The surface that this nanobody covers is made of helices and adjoining loops, and it offers a mixture of hydroxyl groups, exposed backbone, nonpolar side chains and charge. It belongs to a response regulator transcription factor from Kocuria carniphila, of which the sequence here may be a single domain. Nothing has been measured at the bench: the structures and all effects on binding are a model's predictions.

Target: MHAQTHDLTIIGNVFQRLQAVRRSAGVPELTPREFDVLERLRQGLMNREIAEIFHITENTVEYHMKNLLQKLGARNRLEVIERASSLGI

Starting nanobody: EVQLVESGGGLVQAGGSLRLSCVASGITIDRFAMAWYRQPPGNERDWVATIEGSILRYADSVKGRFTVSRDNAKNTLYLQMNSLEPEDTATYYCWDDVEAIWGQGTLVTVSS

Residues are numbered sequentially along each chain, not by an antibody scheme. In the binder's CDR1, Phe32 rests against target Thr60 and Tyr63, and Ala33 against target Ile56. Framework Trp47 and CDR2 Thr50 meet target His55, while CDR2 Glu52 hydrogen-bonds to target Thr57 and Thr60. From CDR3, Asp97 forms a salt bridge with target Arg33, Val98 touches target Tyr63, and Ala100 touches target Pro32. Each mutant is made from, and compared with, the best design so far, called the reference.

R57V, in CDR2, is expected to make little difference to binding. Binder Arg57 only grazes target His55, Ile56 and Thr57, and the shorter valine makes no lasting contact. Some contacts rearrange elsewhere, but the arginine appears to contribute little. The starting design remains the reference.

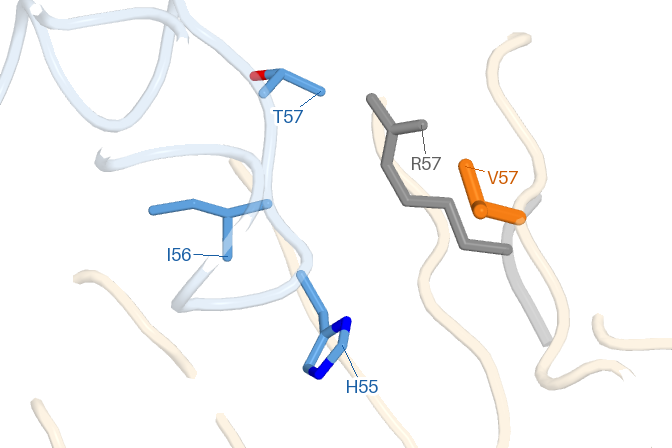
R57V beside target His55, Ile56 and Thr57, with the old side chain in gray, the new one in orange and target residues in blue. Dashes in these pictures mark polar contacts in a single prediction; the text goes by what most predictions agree on, which may be fewer bonds.

E52D, also in CDR2, is expected to help, and it enters the reference. Like the glutamate, binder Asp52 lies against target Thr57 and hydrogen-bonds to its backbone, its side chain and target Thr60. The pose shifts, so a plausible reading is that a carboxylate on a shorter tether keeps the same partners while letting the binder settle more favorably.

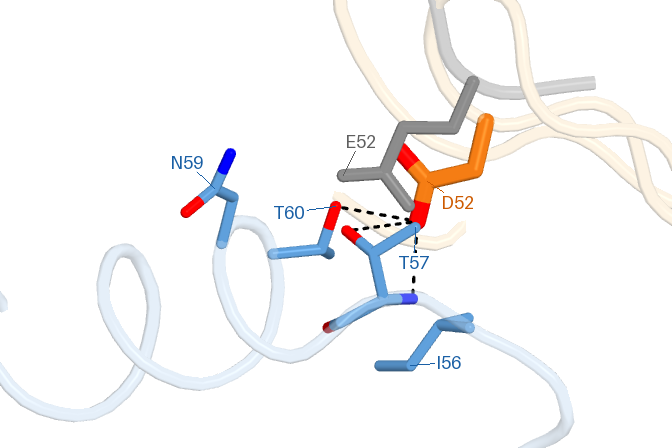
E52D with target Ile56, Thr57, Asn59 and Thr60.

The CDR3 mutation A100D is expected to hurt badly. Binder Ala100 fits against target Pro32 and Arg33, whereas the aspartate gives up that packing and brings its negative charge near target Asp36. Binder Val98 also loses target Tyr63. Repulsion between the acids is a likely cause, and the alanine stays.

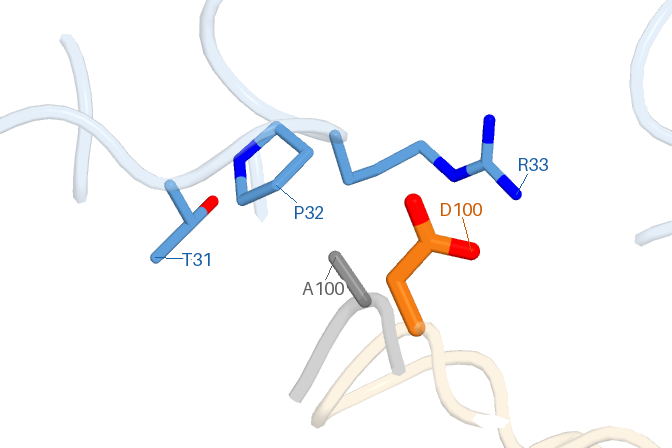
A100D with target Thr31, Pro32 and Arg33.

Together, D97E and A100L in CDR3 leave predicted binding about where it is, and neither is kept. In a shifted pose, binder Glu97 retains the salt bridge to target Arg33, the contact with Ile56 and a hydrogen bond to His64, though its backbone no longer bonds to that histidine. Binder Leu100 touches target Arg33 but not Pro32. The longer acid seems able to do the essential work of the shorter one, at least in this pairing.

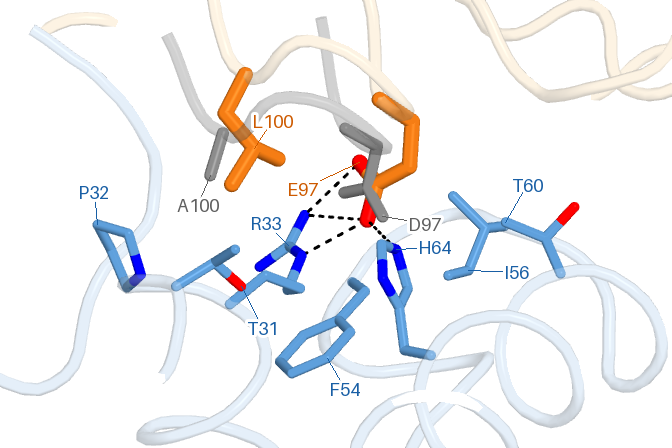
D97E and A100L with target Pro32, Arg33, Ile56 and His64.

V98F, in CDR3, is expected to hurt, so the reference keeps its valine. Either side chain lies against target Tyr63, but with phenylalanine the pose shifts. The larger ring finds no new partner and may be hard to accommodate in these surroundings.

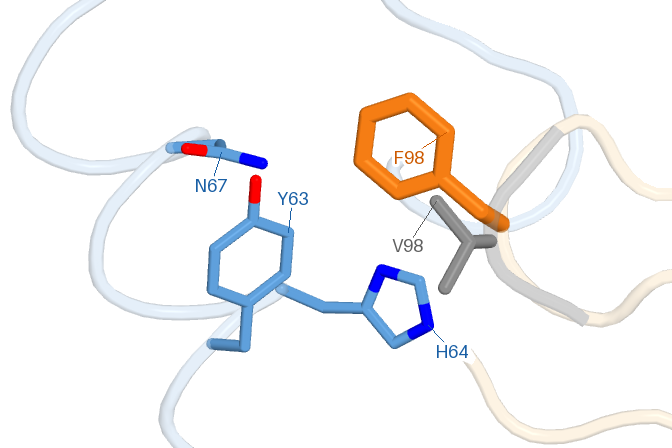
V98F with target Tyr63, His64 and Asn67.

On its own, A100L is expected to hurt and is set aside. The leucine touches target Pro32 and Arg33 as the alanine does, but the binder moves, and its Val98 leaves target Tyr63 for Thr31 and the backbone of Arg33. The extra bulk probably displaces CDR3. By comparison, D97E seems to offset this cost in the earlier double mutant.

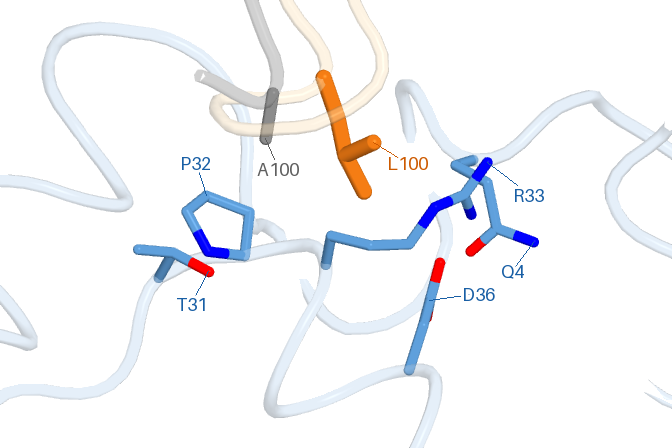
A100L with target Thr31, Pro32, Arg33 and Asp36.

Pairing I55T in CDR2 with A100S in CDR3 is expected to help, and both are carried forward. Binder Thr55 leans on target Thr57 just as the isoleucine does. Binder Ser100 stays against target Pro32 and adds hydrogen bonds to Thr31 and the backbone of Arg33, while binder Arg57 comes to rest on target His55. A small, neutral hydroxyl side chain would suit a site that disfavors aspartate and leucine, although the serine's share of the gain cannot be separated from the threonine's.

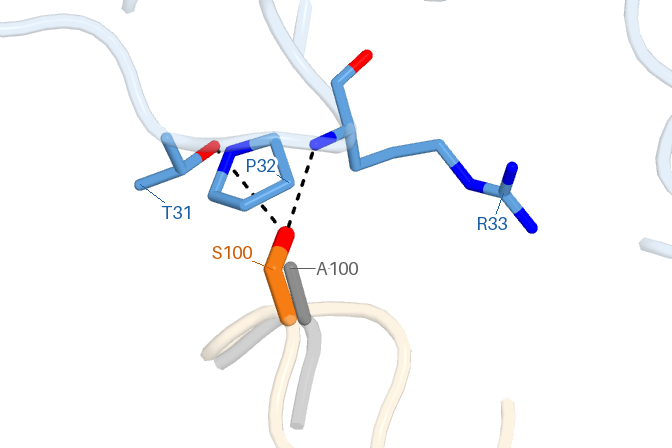
A100S with target Thr31, Pro32 and Arg33.

A mutant with T28D and F32N in CDR1 and V98F and E99N in CDR3 is expected to help, and becomes the reference. Binder positions 28 and 99 have no stable target contact before or after. Binder Asn32 lets go of target Thr60 and Tyr63, and Phe98 now covers both, while binder Ala33 moves from target Ile56 to Thr60. Since V98F is unfavorable while Phe32 is present, the rings may compete for one patch, with the removal of one making room for the other. That remains an inference, because all four mutations arrive together.

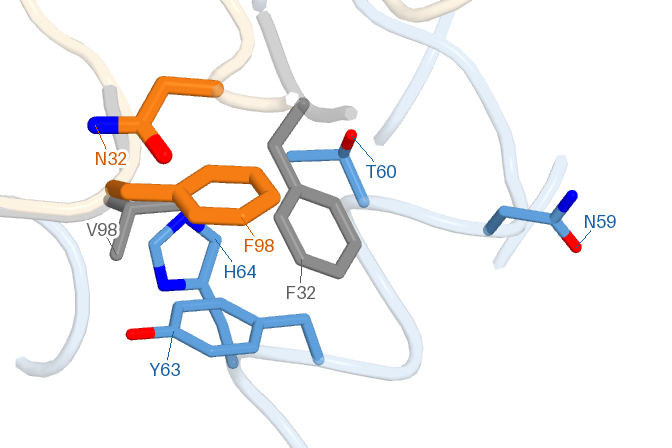
V98F and F32N with target Asn59, Thr60, Tyr63 and His64.

Combining A33L in CDR1 with W95K, D97G and F98L in CDR3 is expected to hurt severely, and the reference stands. The mutant cannot be placed reliably on the target, so only the contacts at risk can be described. Binder Ala33 and Phe98 share target Thr60, Trp95 skims target Arg33, and Asp97 engages target Arg33, Ile56 and His64. Glycine removes the carboxylate and may loosen the loop, but any of the mutations could contribute.

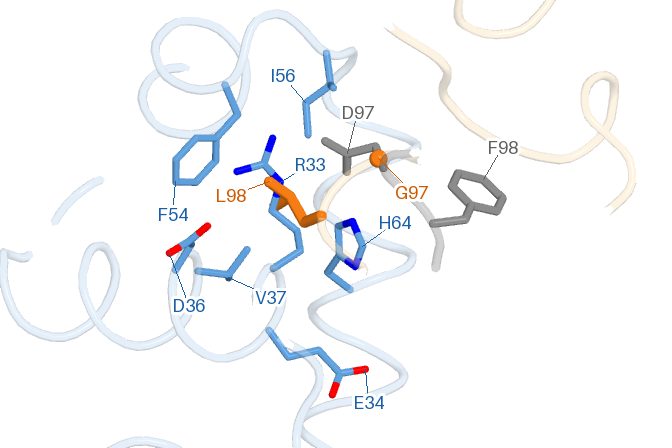
F98L and D97G, laid onto the reference pose, with target Arg33, Ile56 and His64.

T50Q with D52H, both in CDR2, is expected to hurt greatly and is not adopted. Binder Gln50 touches target Ile56 in place of the threonine's hydrogen bond to the backbone of target His55. Binder His52 still bonds to target Thr57 and Thr60, but no longer to the Thr57 backbone. New backbone bonds from binder Arg57 to target His55 and Ile56 evidently do not compensate. This target loop appears to be better matched by short polar side chains at binder positions 50 and 52.

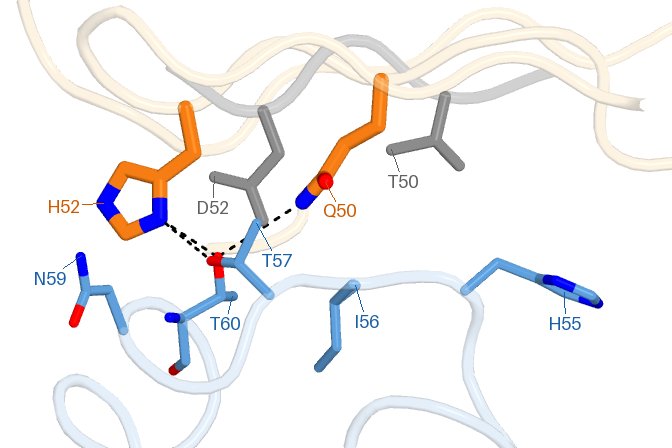
D52H and T50Q with target His55, Ile56, Thr57, Asn59 and Thr60.

No appreciable change in binding is expected from R57K in CDR2. The lysine hydrogen-bonds to the backbone of target Ile56, which the arginine merely brushes. A bond made by so flexible a side chain may gain little over one made with water, and binder Arg57 is retained.

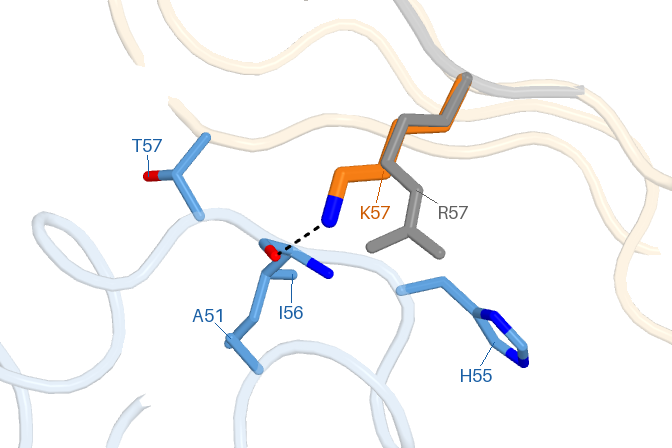
R57K, with the reference laid onto the new pose, beside target His55, Ile56 and Thr57.

The CDR3 pair D97G and F98W is expected to hurt a great deal and is discarded. No dependable pose emerges. Glycine cannot replace the salt bridge from binder Asp97 to target Arg33, and tryptophan may be too large for the place Phe98 occupies on target Thr60 and Tyr63. The two effects cannot be told apart.

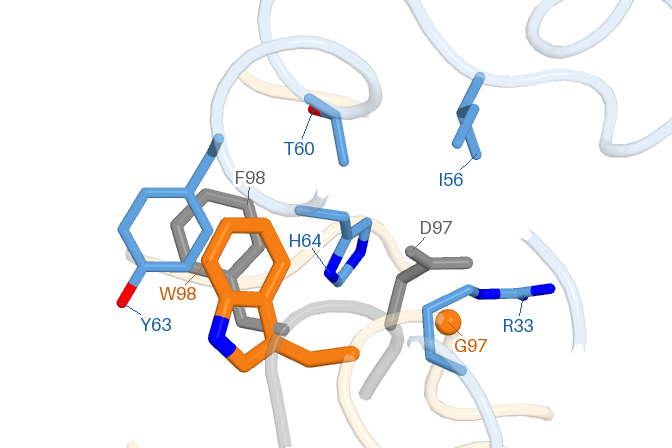
F98W and D97G with target Arg33, Ile56, Thr60, Tyr63 and His64.

D52E and S54D in CDR2, with N99D and S100D in CDR3, are expected to hurt heavily, and none is kept. The binding geometry becomes uncertain. In the reference, binder Ser54 and Asn99 have no steady partner, whereas Asp52 and Ser100 both hydrogen-bond to target backbone. An aspartate at binder position 100 may again be repelled by target Asp36, and the other mutations could add to the cost.

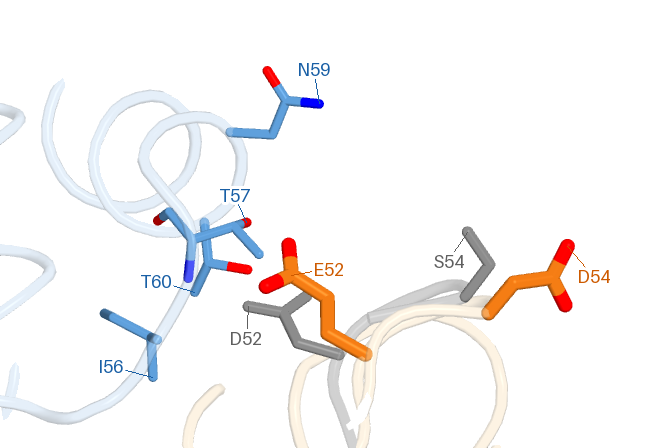
D52E and S54D, laid onto the reference pose, with target Ile56, Thr57, Asn59 and Thr60.

With D97G and S100N in CDR3, binding is expected to be badly hurt, and the reference is unchanged. The model settles on no trustworthy arrangement. Both original residues hold target Arg33, binder Asp97 by its charged group and Ser100 by its backbone, so this mutant may undo that grip from both sides.

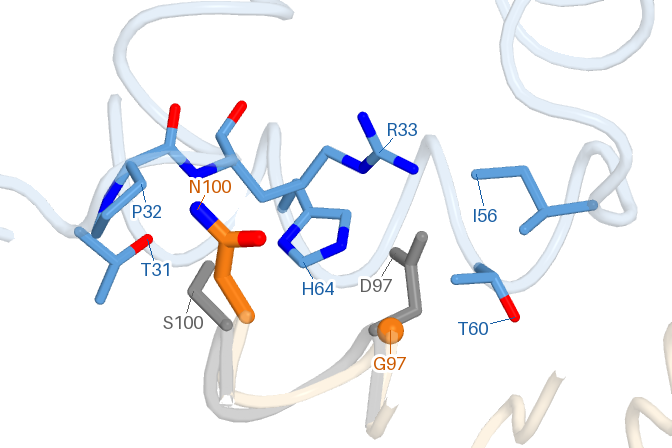
D97G and S100N, laid onto the reference pose, with target Thr31, Pro32, Arg33 and His64.

D52E and T55R in CDR2, joined by D97G and F98L in CDR3, are expected to hurt sharply and are dropped. They alter the binder's contacts with target Thr57, Arg33 and Tyr63 at once, and no reliable pose shows what replaces them. Every mutant carrying D97G fares this way, which points to the acid's importance, although D97G is never examined alone.

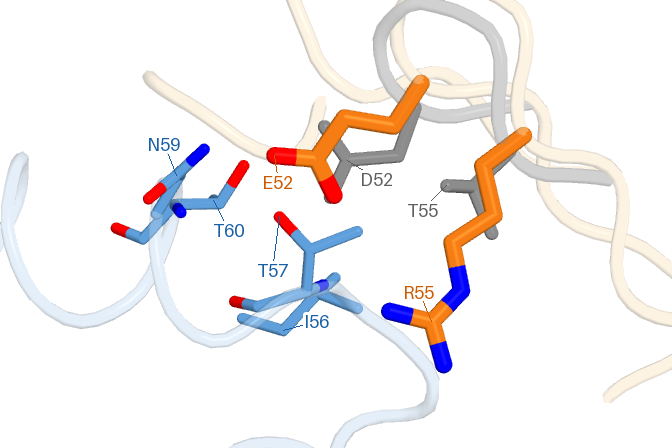
D52E and T55R, laid onto the reference pose, with target Ile56, Thr57, Asn59 and Thr60.

D52E alone, which restores the starting residue in CDR2, is expected to hurt. Both acids make the same kinds of contact with target Thr57 and Thr60, so the contacts do not explain the difference. The preference for the shorter side chain nevertheless holds in two sequence backgrounds, and binder Asp52 stays.

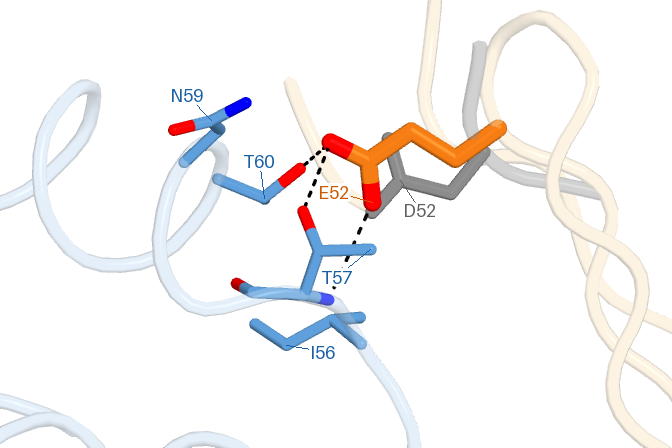
D52E, with the reference laid onto the new pose, beside target Ile56, Thr57, Asn59 and Thr60.

W95E, at the base of CDR3, is expected to hurt and is not taken up. Binder Trp95 hardly reaches target Arg33, whereas the glutamate forms a salt bridge with it. That arginine already pairs with binder Asp97, so another acid may not repay the cost of shedding water. The tryptophan may also support the loop from within the binder.

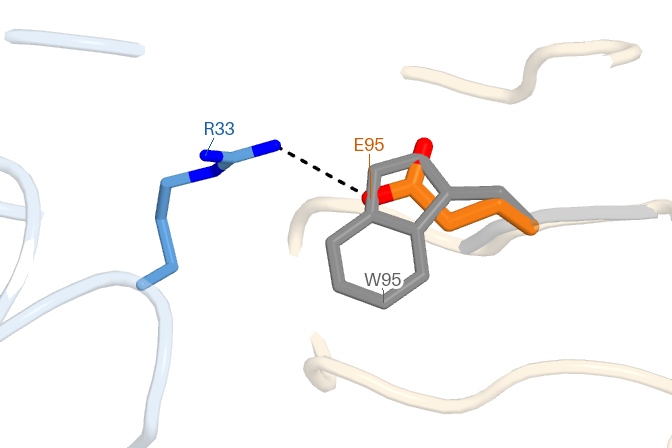
W95E, with the reference laid onto the new pose, beside target Arg33.

The best design overall carries T28D, F32N, E52D, I55T, V98F, E99N and A100S. It is predicted to bind far better than the starting nanobody, and its interface is modelled with confidence.

Final nanobody: EVQLVESGGGLVQAGGSLRLSCVASGIDIDRNAMAWYRQPPGNERDWVATIDGSTLRYADSVKGRFTVSRDNAKNTLYLQMNSLEPEDTATYYCWDDFNSIWGQGTLVTVSS

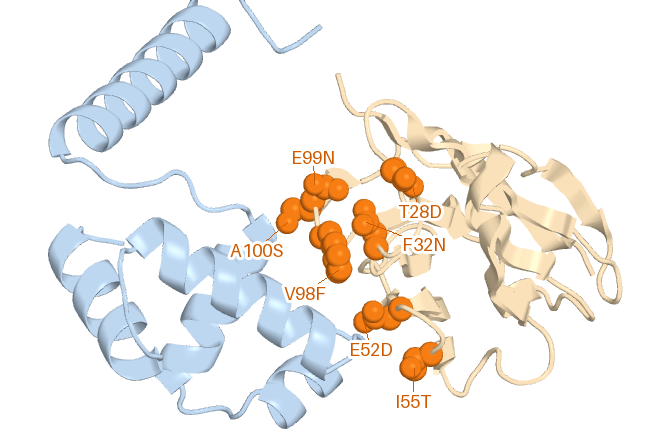
The whole final complex, with the target in pale blue, the binder in pale orange and the side chains that differ from the start as orange spheres.

The predictions favor a binder with polar anchors in both CDR2 and CDR3. In CDR2, aspartate at position 52 bonds to target Thr57 and Thr60, supported by Thr50 on the backbone of target His55 and Thr55 against target Thr57. In CDR3, an acid at position 97 engages target Arg33 and His64, and a small neutral residue at 100, serine in the best design, fits beside target Thr31 and Pro32. Nonpolar contact comes from binder Trp47 on target His55, Ala33 on target Thr60, and Phe98 on target Thr60 and Tyr63, though that phenylalanine is favored only in a combination that also removes binder Phe32. Binder position 57 tolerates arginine, lysine or valine.

The predictions argue against an acid at binder position 100 or leucine introduced there alone, glutamate at 52 or 95, larger side chains at 50 and 52 together, and combinations that put glycine at 97. On this surface, an added hydrogen bond or salt bridge does not by itself improve predicted binding; the size of the side chain and the identity of its neighbors appear to matter as well.